Client: The target is the 16S rRNA (guanine(966)-N(2))-methyltransferase RsmD from Verrucomicrobiota: MRITGGQARGITLVTPKGDATRPATDGMREAVFSSLGPRVNEAHFLDLFAGSGAYGLEALSRGASSGTWVERNGRAAGCIKKNIAAVGKSLRRELIDSNVVMADALTLPWSKPMLPDLVFIDPPYDIILEVHERLFSGLAKLLAAHPDPWIVFEMPGEIELAPEGWELVKRLGKGARQPSVRFYRRAT

My starting nanobody, numbered sequentially, is: QVQLQESGGGLVQAGGSLRLSCAASGSTFGIRIMGWYRQAPGKLRELVAAIDRSGGTKYADSVKGRFTISRDNAKNTVYLQMNSLKAEDTAVYYCNALRNVGFDYAEYWGQGTQVTVSS

Modelled complex:
């Protein structure tokens, strides 16, 4: 697994061993960021269920300013910190206002609005149908002050989610039982 | 501590145009969202337009197609181009900025600039 584009392209990411959680493939992540385009520039991201931190780290390599990784697993959080150090060195940047929060994404303080421009959601596939309503309800509160937040949600191709108040604007990946990525923005 | 300074308000005839500016100074690192609100006498303050650092925008329905928000991130300045002005656009216009603070934000307001649209 490695950074696919931007200034830190080619940096290999350390990943948690033996975990059932799988981060997005390099190819899918590249397609996601190609689709996001200039929206990544100077963005602040929130990387929920961060794993190795690959989504947020790719965003930084491609011009994001900062972000927050949320990961409840201590070994995975440790991997994210190592990867931040490697990517930050390659970018020749101090990563001010970027942090790793060791927490369950489902228990975040949703009542306090936050201003991420991009939210990455890559949970374990087997929990998506159980937790998606809670996630979108929390995100609606968290993002209330933001004029145009985008949600990037990885899920198996057979899952169909149409969250109230959110419009699906793009889908990557077509096959059932294969990875897909859905892009949501606030419905008008 | 963020300080916001508005300029560009004034008196204009209906159908005319004005361009408002708002410059942020002080601790401007971490400002994510800038925008404009307005308040007419006896009315609640309402959102006019807001813009994120990447250029994503939101407009009140009453101003869509007439007003355009833009920003210069290097100067920490937000602009509101107001075209086809109507009498109902008469209000005090306030600059607003939101700065990230952990899982929250700090909110800052300018002192306001008067826009008066005469018929």
């Amino acid at each position: 697994m490695r950074i696919t584009g931007g200034q830190a392209r080619g940096i290999t990411l350390v990943t948690p061993k033996g975990d059932a959680t799988r981060p997005a493939t390099d190819g899918m992540r590249e397609a996601v960021f190609s689709s996001l385009g200039p929206r990544v520039n100077e963005a602040h991201f929130l990387d929920l269920f961060a794993g190795s931190g690959a989504y947020g780290l790719e965003a930084l390599s491609r011009g994001a300013s900062s972000g927050t990784w949320v990961e409840r697993n201590g070994r995975a959080a440790g991997c994210i910190k190592k990867n931040i150090a490697a990517v930050g060195k390659s970018l020749r940047r101090e990563l001010i206002d970027s942090n790793v929060v060791m927490a369950d994404a489902l228990t975040l303080p949703w009542s306090k609005p936050m201003l991420p421009d991009l939210v990455f959601i890559d949970p374990p596939y087997d929990i998506i149908l159980e937790v998606h309503e809670r996630l979108f309800s929390g995100l609606a509160k968290l993002l209330a002050a933001h004029p145009d937040p985008w949600i990037v949600f990885e899920m198996p191709g057979e899952i169909e989610l149409a969250p109230e108040g959110w419009e699906l604007v793009k889908r990557l990946g077509k096959g059932a039982r294969q990875p897909s990525v859905r892009f949501y923005r606030r419905a008008t | 501590q963020v300080q916001l300074q508005e300029s560009g308000g004034g008196l204009v005839q209906a159908g005319g145009s004005l361009r408002l500016s708002c410059a942020a100074s002080g601790s401007t690192f971490g400002i994510r969202i800038m925008g404009w609100y307005r308040q007419a006498p006896g009315k609640l303050r309402e959102l006019v337009a807001a813009i994120d650092r990447s250029g994503g925008t939101k407009y009140a329905d009453s101003v869509k197609g007439r007003f355009t928000i833009s920003r210069d991130n290097a100067k920490n300045t937000v602009y509101l181009q107001m075209n086809s002005l109507k009498a109902e656009d008469t209000a005090v216009y306030y600059c607003n900025a939101l700065r990230n603070v952990g899982f929250d934000y700090a909110e800052y307001w300018g002192q306001g600039t008067q826009v008066t649209v005469s018929s």

Consultant: All structures and binding effects here are computed, not measured.

Client: Does K58W make the nanobody bind better?

Consultant: No, predicted binding is far worse. K58 in CDR2 rests against target P147, and with tryptophan no reliable complex emerges. The large ring may not fit there.

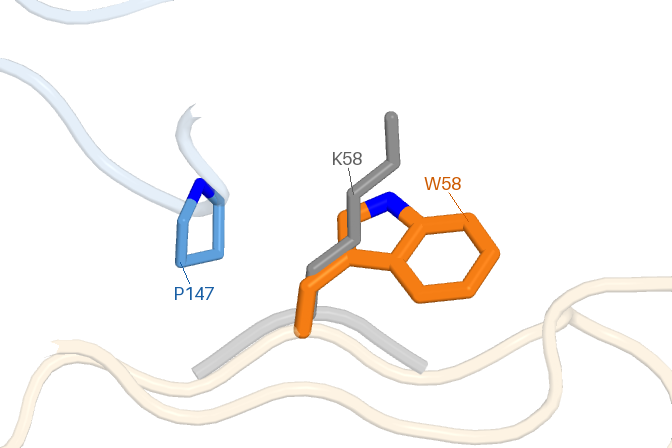
K58W beside target P147, overlaid on the baseline pose, with the old side chain gray, the new orange and target residues blue. Only one of the repeated predictions is pictured each time, with dashes for its possible hydrogen bonds; the text goes by what most predictions agree on, which may be fewer bonds.

Client: Would I regret ordering N100I?

Consultant: Probably; predicted binding falls sharply. N100 in CDR3 touches target L115 and hydrogen-bonds to its backbone. Isoleucine's side chain cannot make that bond, which may be why the pose becomes uncertain.

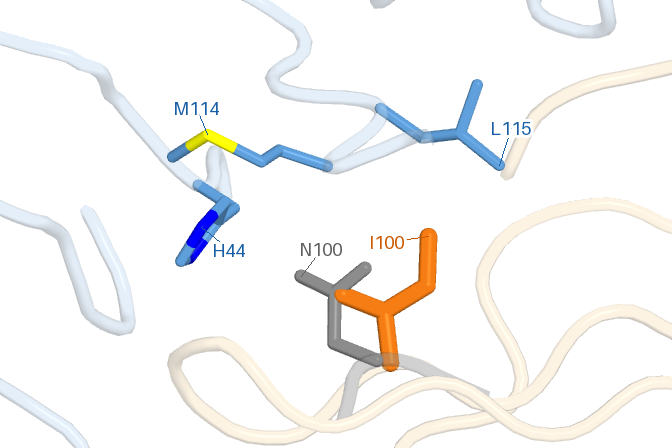
N100I with target H44, M114 and L115.

Client: Are R32Y, R53M and S54G tolerated together?

Consultant: No, much of the predicted affinity is lost, along with any dependable pose. R32 in CDR1 normally forms a salt bridge with target D117 and hydrogen bonds with S65 and the E42 backbone. In CDR2, R53 pairs with target E42, while S54 bonds to the backbone of target R39 and N41. All three polar side chains go at once, so blame can't be assigned.

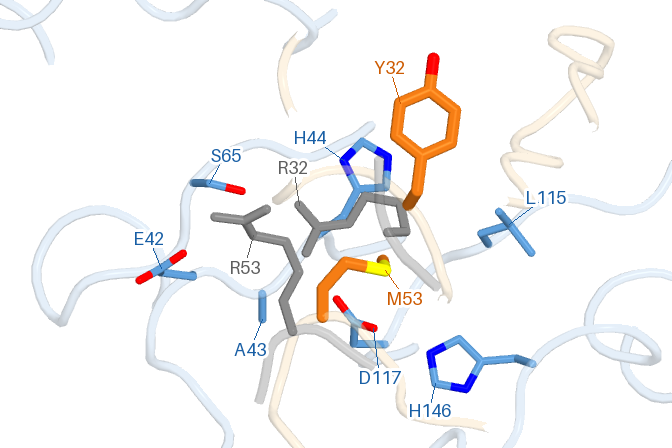
R32Y and R53M overlaid on the baseline pose, near target E42, H44, S65 and D117.

Client: True or false: with T57M, the nanobody no longer binds as well as the baseline.

Consultant: False; it's predicted to bind about as well. Either residue at this CDR2 position only grazes target P147 and D148. The binder's S54 loses contact with target R39, at no evident cost.

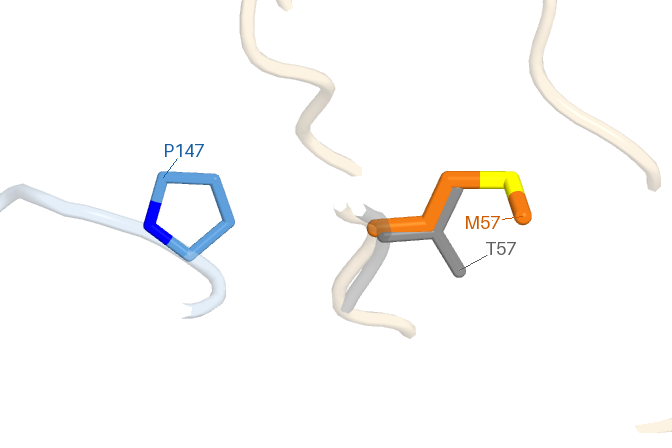
T57M beside target P147.

Client: Sanity check on N100G: gain, loss or wash?

Consultant: A large predicted loss, with no trustworthy pose. Glycine removes the side chain that meets target L115 and may loosen the loop. Since isoleucine also fares badly, asparagine's compact, polar shape seems to matter.

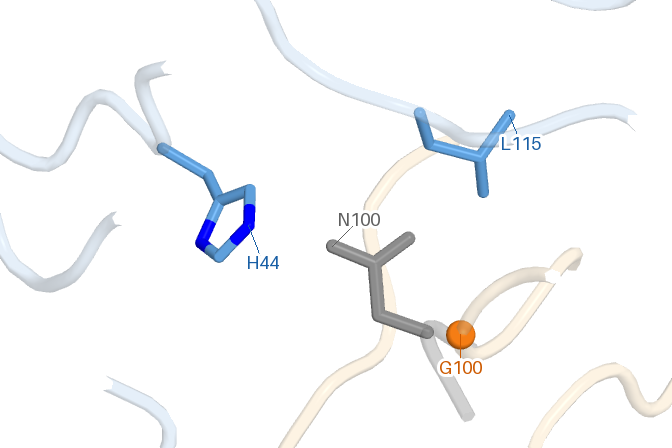
N100G overlaid on the baseline pose, near target H44 and L115.

Client: How does D52S look for binding?

Consultant: Promising: predicted binding improves greatly. D52 in CDR2 has a salt bridge with target R39 and touches H146, but sits near the negative D117. Serine gives up those contacts and hydrogen-bonds to D117. The binder's S54 also bonds to D117, leaving R39, while framework N73 loses its bond to target E42. Relieving the charge repulsion probably outweighs the losses. This mutant becomes the baseline.

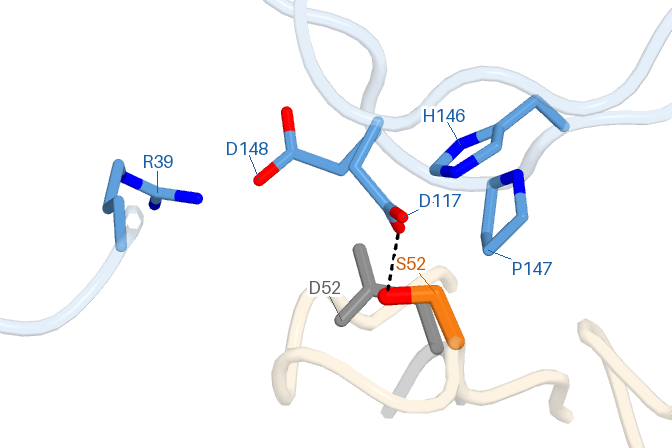
D52S with target R39, D117 and H146.

Client: Does R32H improve binding?

Consultant: No, it's predicted to bind worse. Histidine keeps arginine's packing against target H44 and L115 but loses the links to E42, S65 and D117. Being shorter and mostly uncharged, it probably cannot span that network.

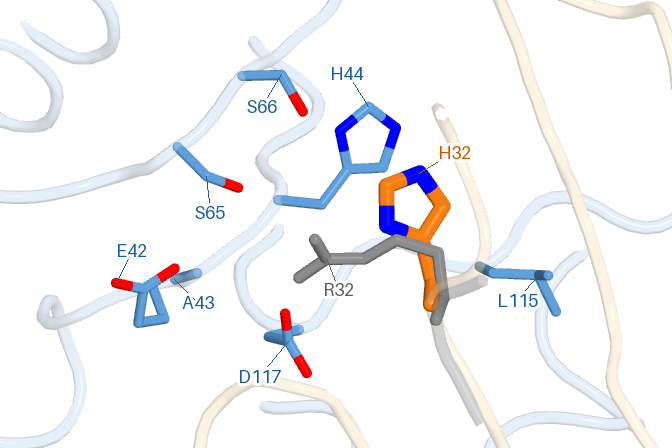
R32H among target E42, H44, S65, L115 and D117.

Client: Is F103L something I'd regret ordering?

Consultant: Not really; predicted binding is about unchanged. F103 in CDR3 covers target V101, L108, P109 and M114. Leucine reaches only V101 and M114, which apparently suffices. The baseline keeps phenylalanine.

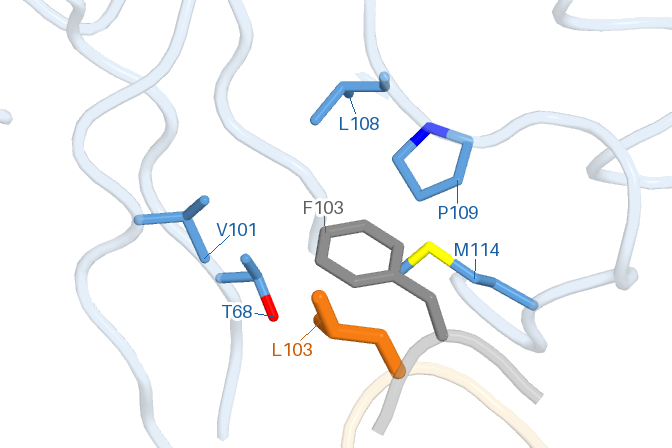
F103L with target V101, L108, P109 and M114.

Client: Is A50I tolerated without loss of affinity?

Consultant: No, predicted affinity drops. Both residues at this CDR2 position lie against target P147, and the binder's S52 now touches it too. The contacts don't explain the drop, though crowding is possible.

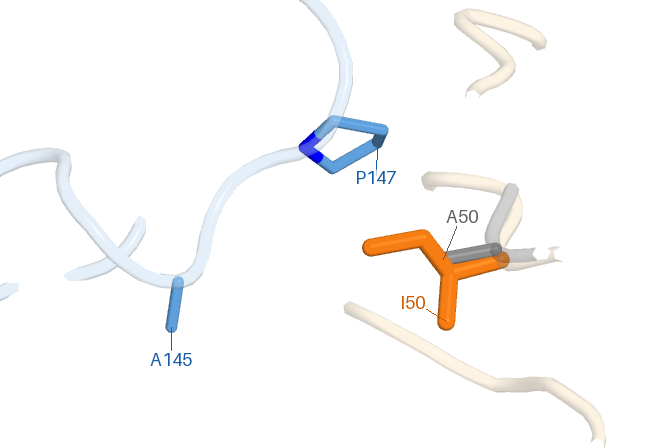
A50I beside target A145 and P147.

Client: True or false: T57M weakens binding now that the baseline carries D52S.

Consultant: False; predicted binding again holds level. Methionine, like threonine, only skims target P147 and D148, so it isn't kept.

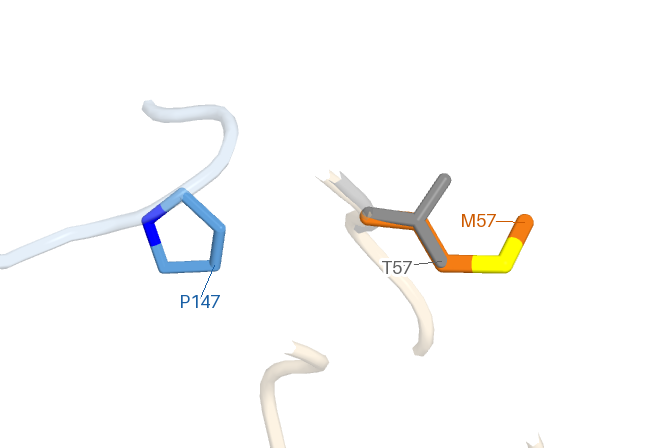
T57M next to target P147.

Client: Gain, loss or wash for L98E?

Consultant: A predicted loss. L98 in CDR3 presses against target L115, whereas glutamate hardly reaches it. The binder's R32 also trades its bonds to target E42, S65 and D117 for S66 and D97. A negative charge seems to suit this nonpolar spot poorly and may disturb the arginine.

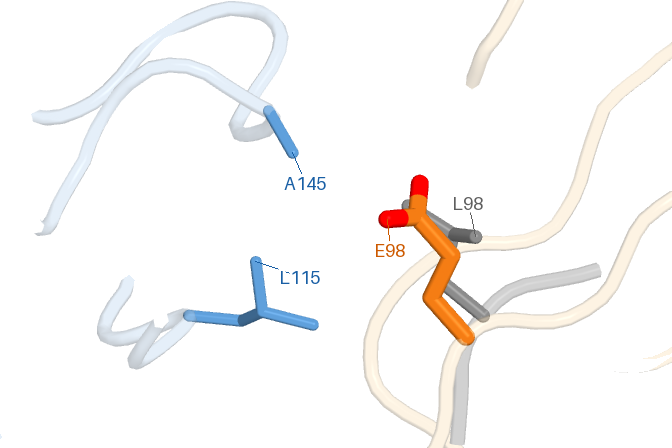
L98E with target L115 and A145.

Client: How do I33P, L98A and N100K look together?

Consultant: Poor; predicted binding deteriorates badly, and the pose is uncertain. In the baseline, I33 in CDR1 contacts target L115, H146 and P147, L98 meets L115, and N100 now only brushes H44 and L115. Lost packing, a constrained backbone or the new charge could each contribute.

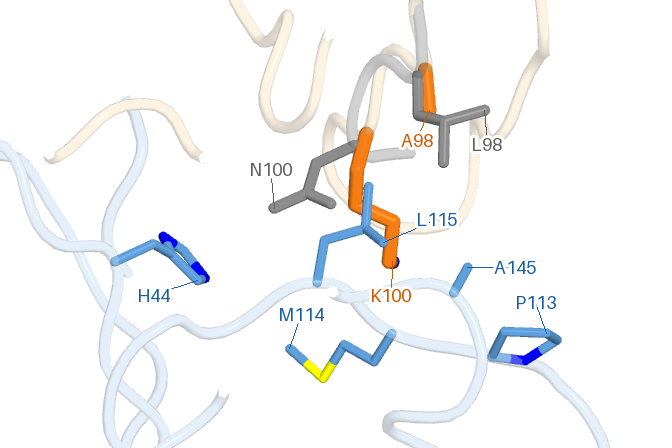
N100K and L98A overlaid on the baseline pose, near target H44, L115 and A145.

Client: Do S54A, K58G and F103L together improve binding?

Consultant: Yes, predicted binding goes up. A54 keeps serine's packing on target A43 and D117 without its hydrogen bond, G58 largely lets go of target P147, and L103 holds target V101 and M114. F103L alone is neutral, which hints at the CDR2 substitutions, but neither is isolated and the contacts don't explain the gain. All three join the baseline.

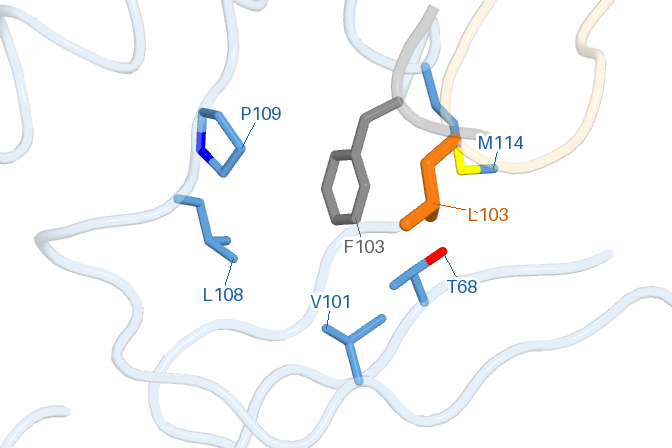
F103L with target V101, L108, P109 and M114.

Client: Would I regret R32F?

Consultant: Probably; predicted binding is far weaker. Phenylalanine cannot make arginine's polar bonds and finds no stable contact. The binder's R53 switches from target E42 to D117, while S52 loses D117 and F29 loses target D97, so the disruption spreads.

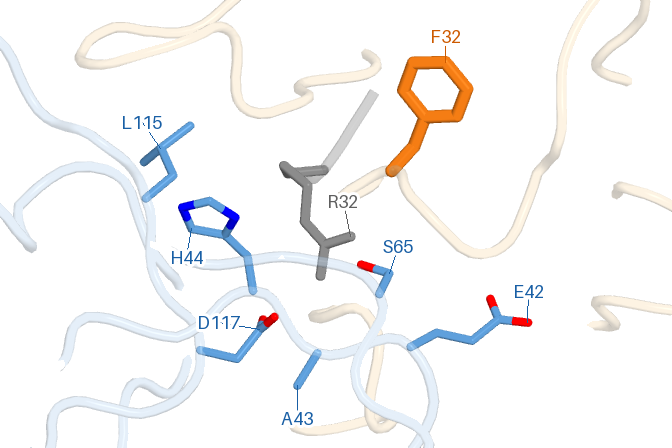
R32F among target E42, H44, S65, L115 and D117.

Client: Is R32H tolerated on this baseline?

Consultant: No, predicted affinity falls steeply. Histidine hydrogen-bonds to target H44 and D117 here, but that apparently cannot replace the salt bridge and the contacts with target E42, S65 and L115.

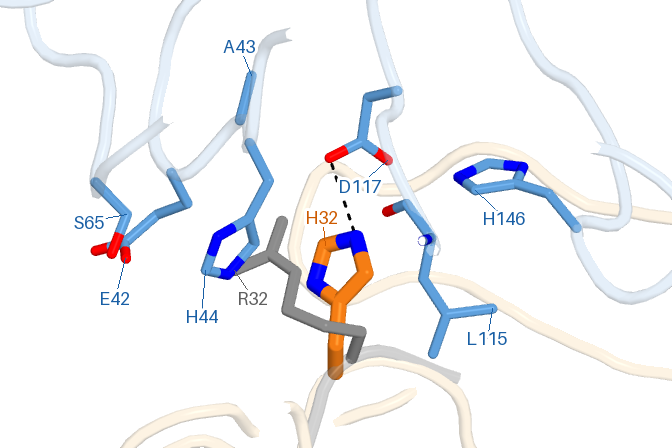
R32H with target E42, H44, S65 and D117.

Client: True or false: with I33V, binding falls below the baseline.

Consultant: False; it's expected to stay about the same. Valine loses target H146 but keeps L115 and P147, seemingly the more useful contacts. Isoleucine stays.

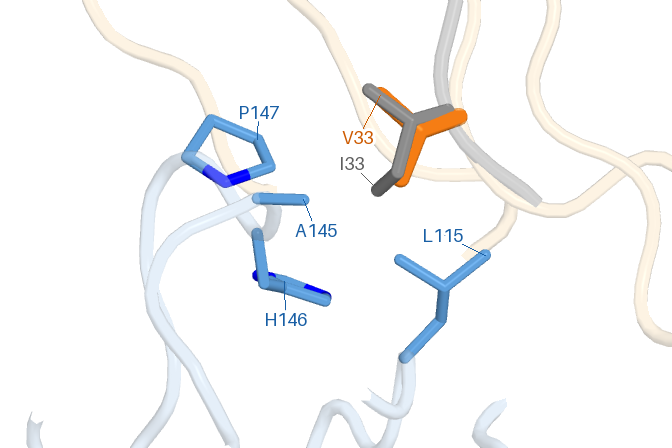
I33V with target L115, H146 and P147.

Client: And A54K: gain, loss or wash?

Consultant: A large predicted loss. Lysine gives up alanine's packing on target A43 and D117 and bonds to the N41 backbone. The pose shifts, pulling the binder's R32 off target E42 and S65, and F29 off target D97. Lysine is probably too long for this spot, despite the nearby negative charge.

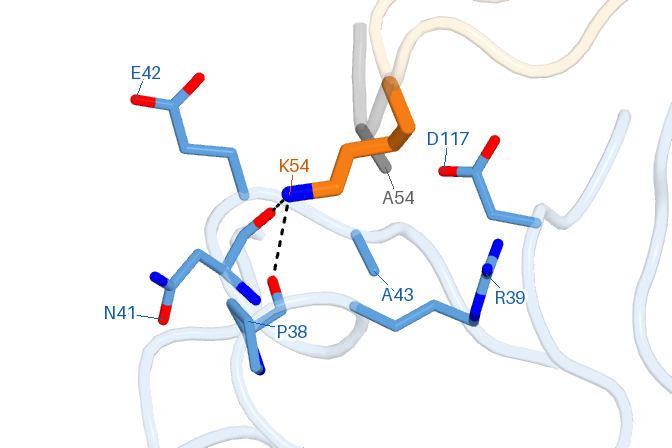
A54K with target N41, E42, A43 and D117.

Client: Which design comes out best?

Consultant: The one carrying D52S, S54A, K58G and F103L, with a confidently modelled interface and far better predicted binding than the start: QVQLQESGGGLVQAGGSLRLSCAASGSTFGIRIMGWYRQAPGKLRELVAAISRAGGTGYADSVKGRFTISRDNAKNTVYLQMNSLKAEDTAVYYCNALRNVGLDYAEYWGQGTQVTVSS

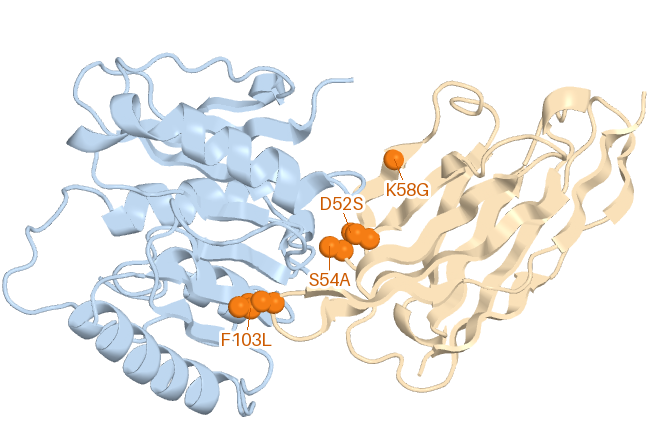
The final complex, with the target pale blue, the binder pale orange and side chains that differ from the start as orange spheres.

Client: So what does this target want from a binder?

Consultant: The predictions favor building around target D117, with arginine at binder position 32 for the salt bridge, a small neutral hydrogen-bonding residue at 52, and serine or alanine at 54. The binder's R53 pairs with target E42, though it is never varied alone.

Around target L115 and P147, they favor isoleucine or valine at binder position 33, leucine at 98, alanine at 50 and asparagine at 100. Leucine or phenylalanine at 103 suits target V101 and M114, while 57 accepts threonine or methionine.

The things to avoid are negative charge at 52 or 98, aromatic replacements for R32, isoleucine or glycine at 100, and bulky substitutions at 50, 54 or 58.